# Shaping a helical minibinder against LigF

A methionine near the end of a helix, flanked by a valine and another methionine, marked this largely nonpolar site on LigF, a protein from a BD1-7 clade bacterium.

Target sequence: MIKIYGVCPSPFVRKALVCAELKGLAYERIDIMPGKIPDDFKAISPLGKIPAITDGDFTISDSSVICDYFEEKYPQVATAPSNPEDKARARWLEEFADTKLAETASNIFFERILRGVMMGQEPNEERVTNIVDELLPERLDYLETILPASGFMFGDDLFTVDVALTTHLINASYAGYTLDSSRWPVTAAYYNRVIEHPALQKRFDEEVAMMGAKPKAA

Starting minibinder, 64 residues: SENKEIIKEVKETLRAFGPDNVDKMEEFLEEALEKYDFTEEEKKELERLFRLLVVYYAMMLSDP

Here is the predicted structure of the unmutated complex.
């Protein structure tokens, strides 16, 4: 029995959930909420972070590590490439997403939604403008040169790396960011293909209760 | 609106609970919604703040 600990709309919990669902894994979802954290959670996730899983007596955290574990143990439906070069590229792109995209796109959501609502402060719109005008364009320029014109990164099937490359832009869209399809047409089309996938739409069906609307096409 | 100051005070109180007191924060909101005659839009505004606070606290636990 697999248990997946997390909460939406965490972009990293989304990645782990989509991976499990693409593989058709039976799992129980355990919401982790501040003030209601299970007493034994530190035994499952030593740093207290989400996502985390248990699979029988085995426990592990970190969304990328979880997806690697699922790929090794439950290989019947692939969510990553199998040859060494493509596997290395997928892992590199996931690292790029977990750092360079996370530190930019997800912070649009932080400033506009969480800072204003949570801390009662004006969003730092200068920070948002710097992200939108300077930092994120550099990363999108790179993506424009490497993303596929059709399908997904490694073929016709959605892989974990495709979720990783889009999950932070999804959160930015909740904060009103719209990817400029005239400037990044390949990236915008790719993003649209990922968010239209049934596995992503299932995540958005759950997220709409918190966010008020689904992500829109670019 | 005659509820303007009440809404401001309810929002300030909701923000003060912190991540360890979400259950008390929820109870406070329910009591405030029963006590005061808020419009439907005002109720939605307060309920949205509660949901976003919970999301914010949960996202502090999020990691790659």
């Amino acid at each position: 029995m697999i248990k997946i600990y997390g909460v939406c709309p965490s972009p990293f919990v989304r990645k782990a959930l989509v991976c499990a669902e693409l593989k058709g894994l039976a799992y129980e979802r355990i919401d982790i909420m501040p003030g209601k954290i299970p007493d034994d959670f530190k035994a499952i996730s030593p740093l207290g972070k989400i996502p985390a899983i248990t699979d029988g007596d085995f426990t592990i955290s970190d969304s990328s590590v979880i997806c690697d574990y699922f790929e090794e143990k439950y290989p019947q439906v692939a969510t990553a490439p199998s040859n060494p070069e493509d596997k290395a590229r997928a892992r590199w792109l996931e690292e790029f997403a977990d750092t360079k995209l996370a530190e930019t796109a997800s912070n649009i959501f932080f400033e506009r939604i969480l800072r204003g609502v949570m801390m009662g402060q004006e969003p730092n719109e200068e920070r948002v403008t710097n992200i939108v005008d300077e930092l994120l364009p550099e990363r999108l320029d790179y993506l424009e040169t490497i993303l596929p014109a059709s399908g997904f990164m490694f073929g016709d099937d959605l892989f974990t790396v495709d979720v990783a490359l889009t999950t932070h832009l999804i959160n930015a869209s909740y904060a009103g960011y719209t990817l400029d399809s005239s400037r990044w047409p390949v990236t915008a089309a790719y993003y649209n293909r990922v968010i239209e996938h049934p596995a992503l739409q299932k995540r958005f069906d759950e997220e709409v209760a918190m966010m008020g609307a689904k992500p829109k096409a670019a | 609106s005659e509820n303007k100051e009440i809404i401001k005070e309810v929002k300030e109180t909701l923000r003060a609970f912190g991540p360890d007191n979400v259950d008390k924060m929820e109870e406070f909101l329910e009591e405030a919604l029963e006590k005061y005659d808020f419009t439907e839009e005002e109720k939605k505004e307060l309920e949205r703040l509660f949901r976003l606070l919970v999301v914010y606290y949960a996202m502090m636990l999020s990691d790659p």

That methionine was the target's Met118. Every structure and outcome here reflected a computational prediction of the interface, not an experiment. Each variant was made from and compared with the working design, the best sequence up to that point.

## 1. V54L/Y56S

Binder Val54 and Tyr56, both in helix 3, became leucine and serine. Their original contacts were unknown, because the starting design could not be placed reliably on the target. The pair was expected to help greatly and became the working design. Leu54 grazed target Met33 and Pro34, while Ser56 rested against target Met118. Removing the bulky tyrosine may have let the helix settle, though neither mutation was tested alone.

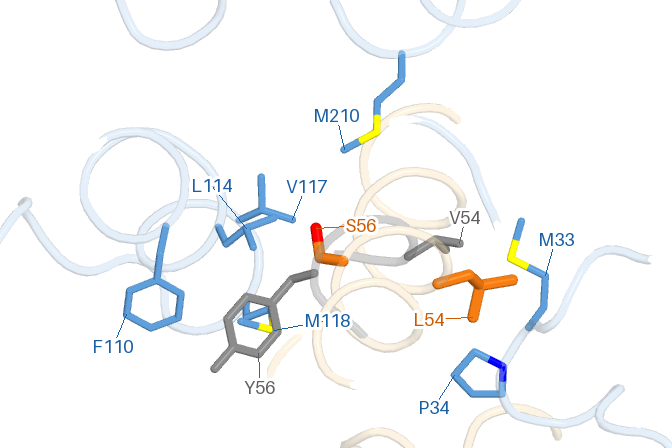
V54L/Y56S, with old side chains gray, new ones orange and target residues, including Met33, Pro34 and Met118, blue. Each close-up shows one of several predicted models, with close polar atoms joined by dashes; a bond that most other predictions lack is treated as absent in the text.

## 2. M59L/D63G

In helix 3, binder Met59 had touched target Pro9 and Phe109. Asp63, in the binder's tail, had met target Lys49, hydrogen-bonded backbone to backbone with target Ile50, and sat near target Asp62. Replacing both was expected to help, and the mutations were kept. Leu59 added target Val7, Ser10, Leu114 and Met210 to the old contacts, while Gly63 retained the backbone bond. Fuller nonpolar packing, relief of repulsion between the aspartates, or both could have been responsible.

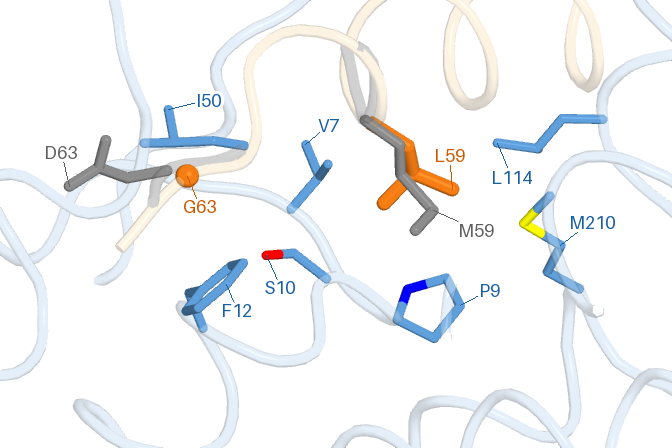
M59L/D63G among target Val7, Pro9, Ser10, Ile50, Leu114 and Met210.

## 3. L49F

Phenylalanine replaced binder Leu49, a helix 3 residue that had only brushed target Val117. This was expected to help and was carried forward. The ring lay more fully against that valine, probably because its larger surface bridged a gap that leucine had left.

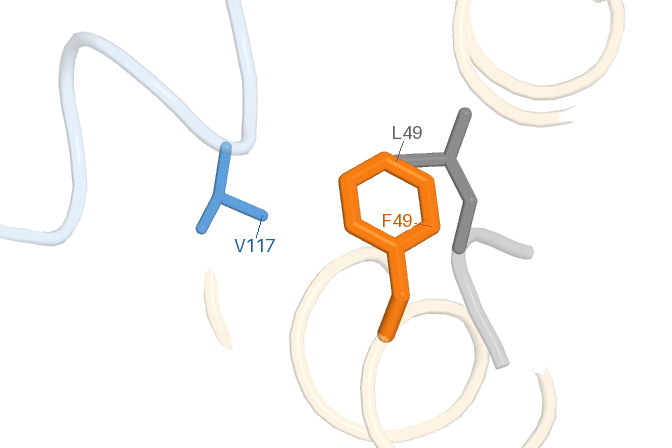
L49F beside target Val117.

## 4. E12S

Binder Glu12, in helix 1, had no lasting contact with the target. Changing it to serine was expected to make little difference, so the working design stood. Serine found no partner either, suggesting that the position lay outside the interface.

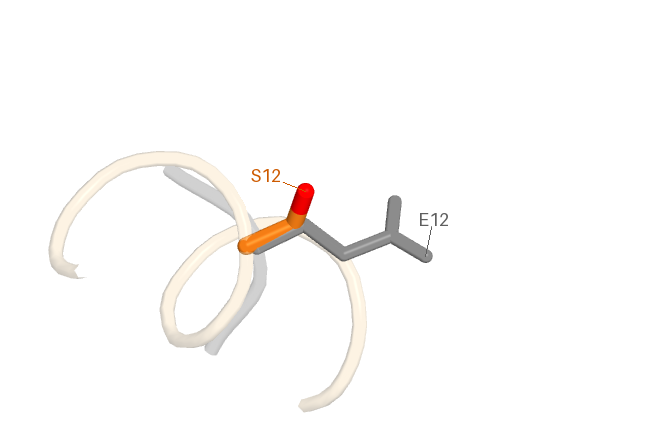
E12S, with no target residue near enough to draw.

## 5. A58E

Glutamate took the place of binder Ala58, which had sat against target Val7 from helix 3. The mutation was expected to hurt and was dropped. Glu58 reached more of the target and hydrogen-bonded to the backbone of target Val7 and Ile32, but it also approached target Asp31. Burying a charge near another acid probably cost more than those bonds returned.

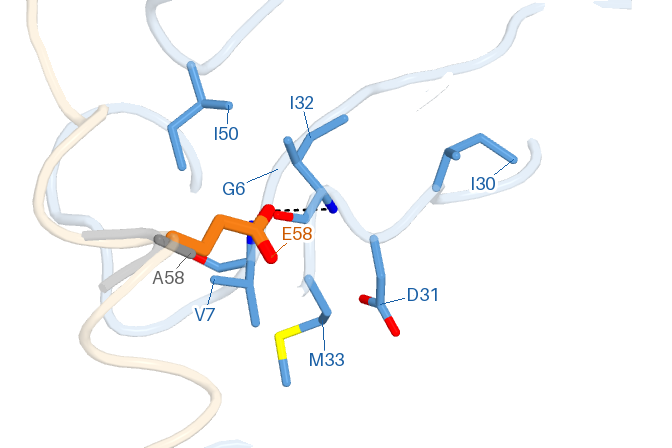
A58E with target Gly6, Val7, Asp31, Ile32 and Ile50.

## 6. M60L

Binder Met60, late in helix 3, had contacted target Phe110 and Met118. Leucine there was expected neither to help nor to hurt, and was not adopted. It kept only the Met118 contact, which suggested that reaching Phe110 mattered little.

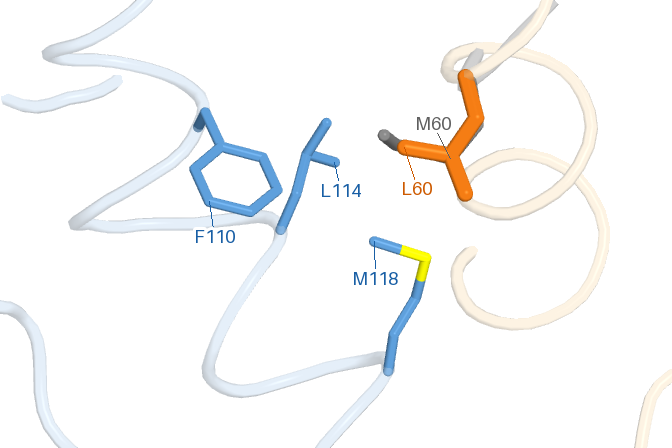
M60L near target Phe110, Leu114 and Met118.

## 7. L54F

Binder Leu54, by now settled against target Met33 and Pro34, became phenylalanine. This was expected to hurt badly, and leucine stayed. The ring touched Met33 but lost Pro34. Elsewhere, binder Leu52 left target Met210, and binder Asp23 gained a salt bridge to target Lys36. The ring may have been too bulky for this target loop, shifting the binder.

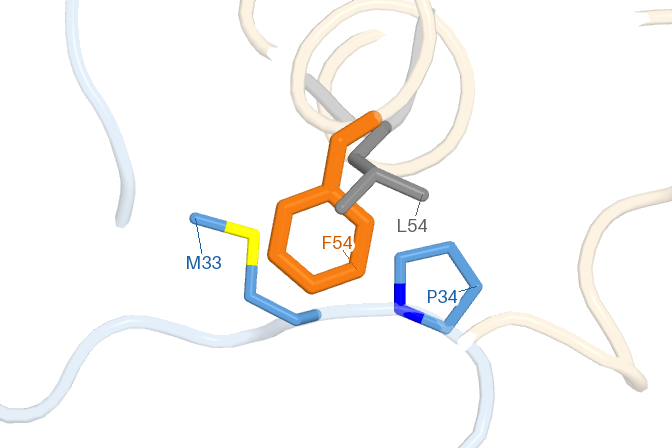
L54F beside target Met33 and Pro34.

## 8. L54F/L59I

The same phenylalanine was paired with isoleucine in place of binder Leu59, which had touched target Pro9, Ser10, Phe109 and Leu114. Together they were expected to hurt severely and were discarded. Phe54 again missed target Pro34, and Ile59 lost Phe109 and Leu114. Because L54F alone had fared similarly, the isoleucine's own effect remained unclear.

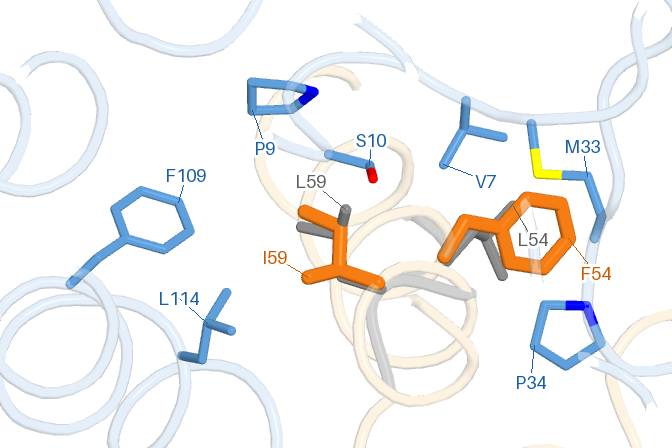
L54F/L59I with target Pro9, Ser10, Met33, Pro34, Phe109 and Leu114.

## 9. R48H

From helix 3, binder Arg48 had hydrogen-bonded to the backbone of target Met210. Histidine was expected to help and joined the working design. It preserved the bond and also leaned on that methionine, while binder Leu59 regained target Val7. A compact ring plausibly suited this spot by combining a polar bond with close packing.

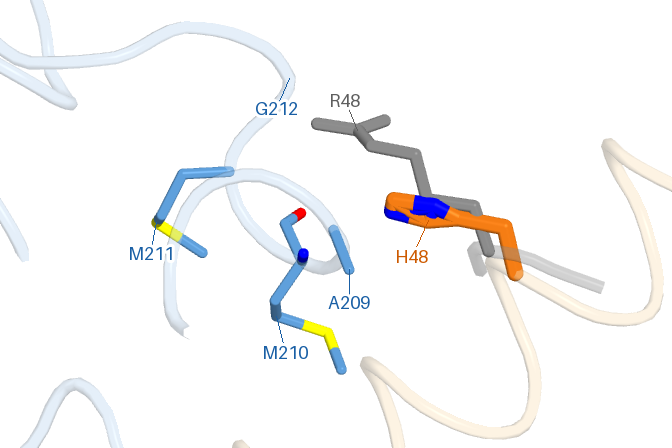
R48H beside target Ala209, Met210, Met211 and Gly212.

## 10. M60L/L61M

At the end of helix 3, binder Met60 had touched target Phe110 and Met118, and binder Leu61 had shared a backbone hydrogen bond with target Ile50. Swapping the two was expected to change little, so neither mutation was kept. Leu60 again lost Phe110. Met61 held the bond and reached target Ile32, Ile37 and Phe41, but the added contacts brought no evident net benefit.

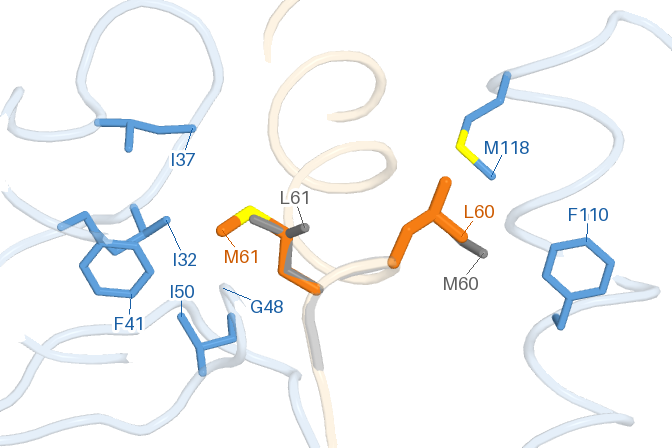
M60L/L61M with target Ile32, Ile37, Phe41, Ile50, Phe110 and Met118.

## 11. L54F

With His48 now in the binder, phenylalanine again replaced Leu54, which still lay against target Met33 and Pro34. The variant was expected to hurt greatly and was set aside. This time the ring kept both partners, but binder Val55 lost target Val7 and binder Ala58 lost target Met33. Excess bulk remained a plausible cause, here by disturbing neighbouring contacts.

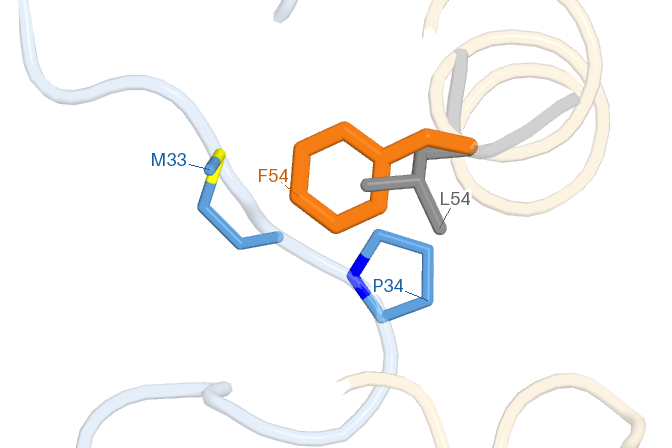
L54F next to target Met33 and Pro34.

## 12. R15H

Binder Arg15, in helix 1, had hydrogen-bonded to the backbone of target Gly116 and Val117 while lying along target Met118, Met119 and Gly120. Substituting histidine was expected to hurt sharply, so arginine remained. His15 bonded to the backbone of Met118 and Gly120 instead. Binder His48 lost its bond to target Met210, and binder Phe49 left target Val117. Arginine's reach and positive charge probably suited the exposed carbonyls at the end of this target helix.

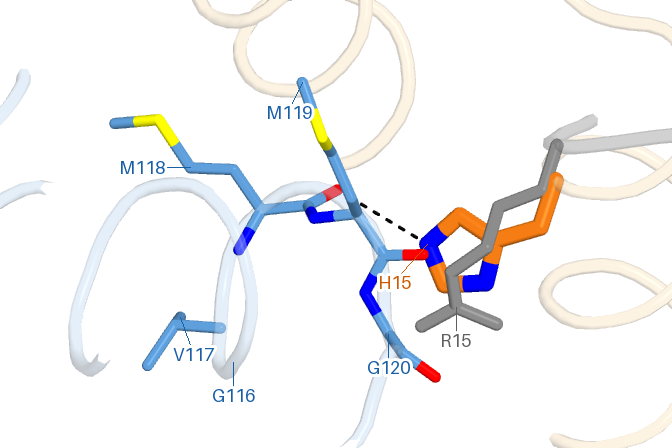
R15H alongside target Gly116 through Gly120.

## 13. G63S

Serine replaced binder Gly63, whose backbone had bonded to that of target Ile50. The expected effect was neutral, and glycine stayed. Ser63 kept the bond and touched target Lys49, so either small, uncharged residue seemed acceptable.

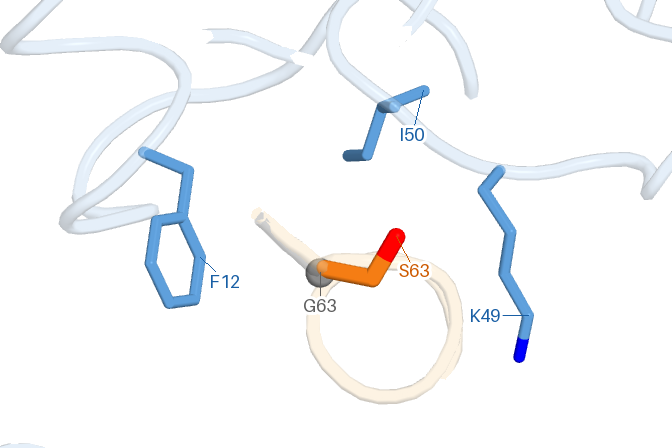
G63S near target Phe12, Lys49 and Ile50.

## 14. M60F

Binder Met60, still against target Phe110 and Met118, became phenylalanine. This was expected to hurt and was not retained. Phe60 touched only Met118, while binder Val55 lost target Met210 and binder Leu59 lost target Val7. Leucine had given up Phe110 without penalty, so the rigid ring's bulk was the likelier problem.

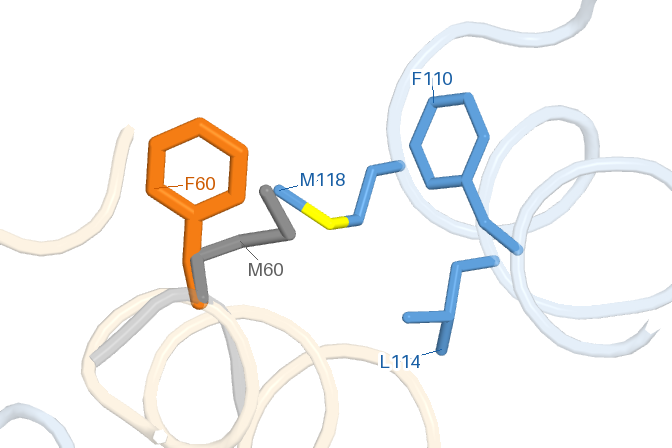
M60F near target Phe110, Leu114 and Met118.

## 15. P64G

The binder's last residue, Pro64, had rested on target Phe12 and Asp98. Glycine was expected to leave matters much as they were, and proline stayed. Gly64 instead formed backbone hydrogen bonds with target Ser63 and Ser64, perhaps an even trade for the lost packing.

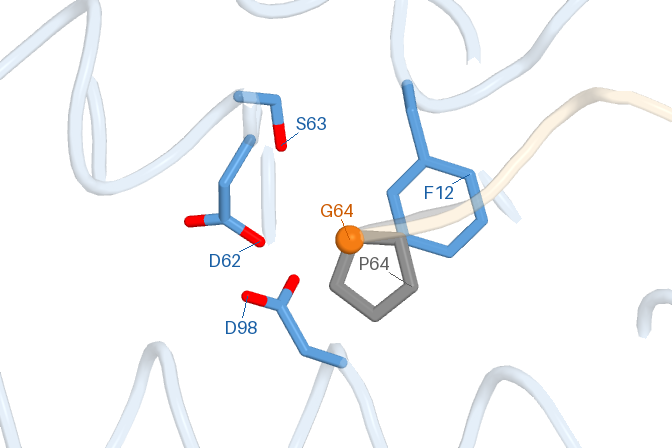
P64G with target Phe12, Asp62, Ser63 and Asp98.

## 16. L53E/S56G

In helix 3, binder Leu53 had contacted target Val117, and binder Ser56 had contacted target Met118. Changing them to glutamate and glycine was expected to hurt greatly, leaving the working design unchanged. Glu53 still met Val117, but Gly56 only skimmed target Leu114 and Met118, and binder His48 lost its bond to target Met210. A charge on a nonpolar patch, a helix loosened by glycine, or both may have been to blame.

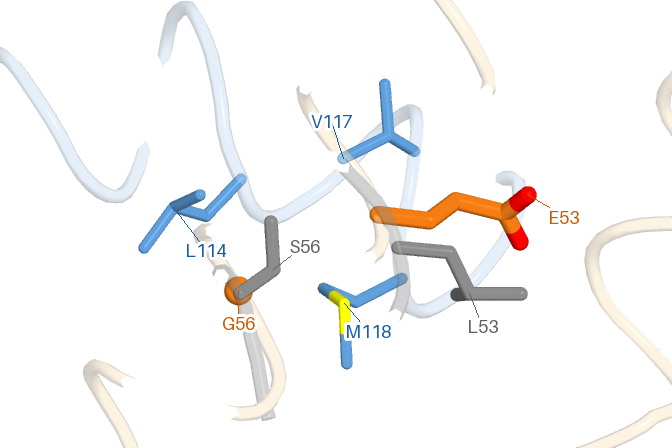
L53E/S56G beside target Leu114, Val117 and Met118.

## 17. Y57G/S62K

Binder Tyr57, in helix 3, had spanned target Pro34 and Met118, while Ser62 in the binder's tail had hydrogen-bonded to target Ser10. The double mutation was expected to hurt severely and was rejected. Gly57 scarcely reached the tyrosine's partners, and Lys62 lost the bond, merely brushing target Lys49 and Ile50. Either loss could have accounted for the result.

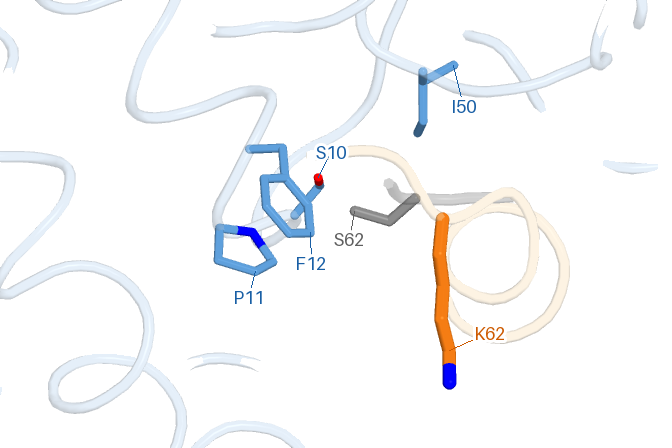
S62K with target Ser10, Pro11, Phe12 and Ile50.

## The final design

Variant 9 was the best overall, carrying R48H/L49F/V54L/Y56S/M59L/D63G. Together these mutations were expected to help greatly relative to the start, and the interface was predicted with confidence.

Final sequence: SENKEIIKEVKETLRAFGPDNVDKMEEFLEEALEKYDFTEEEKKELEHFFRLLLVSYALMLSGP

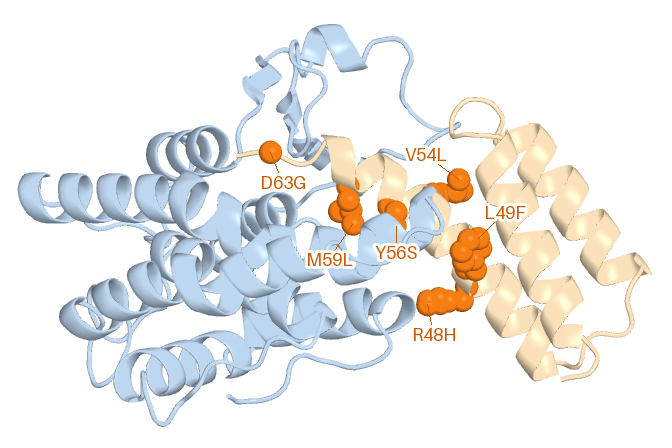
The final complex, with the target pale blue, the binder pale orange and side chains that differ from the start as orange spheres.

## What the predictions favored

The predictions favored a mostly nonpolar helix 3 as the core of the interface. Binder Phe49, Leu52 and Leu53 covered target Val117, while binder Ser56, Tyr57 and Met60 surrounded target Met118. Binder Leu54, Val55 and Ala58 lined the patch formed by target Val7, Met33 and Pro34, and binder Leu59 reached between target Pro9 and Phe109. Size appeared to matter: the better designs had an aromatic ring at binder position 49, leucine at 54 and 59, small residues at 56 and 58, and methionine or leucine at 60.

Around that core, the favored polar contacts went largely to the target's backbone, from arginine at binder position 15, histidine at 48, and the main chain at 61 and 63. In the binder's tail, Ser62 bonded to target Ser10, and position 63 accepted glycine or serine.

The predictions disfavored phenylalanine at binder positions 54 and 60, glutamate at 58 and histidine at 15. L53E/S56G and Y57G/S62K were also disfavored, though tested only as pairs. Side chains that fitted without displacing their neighbours appeared to serve better than those that simply reached more of the target.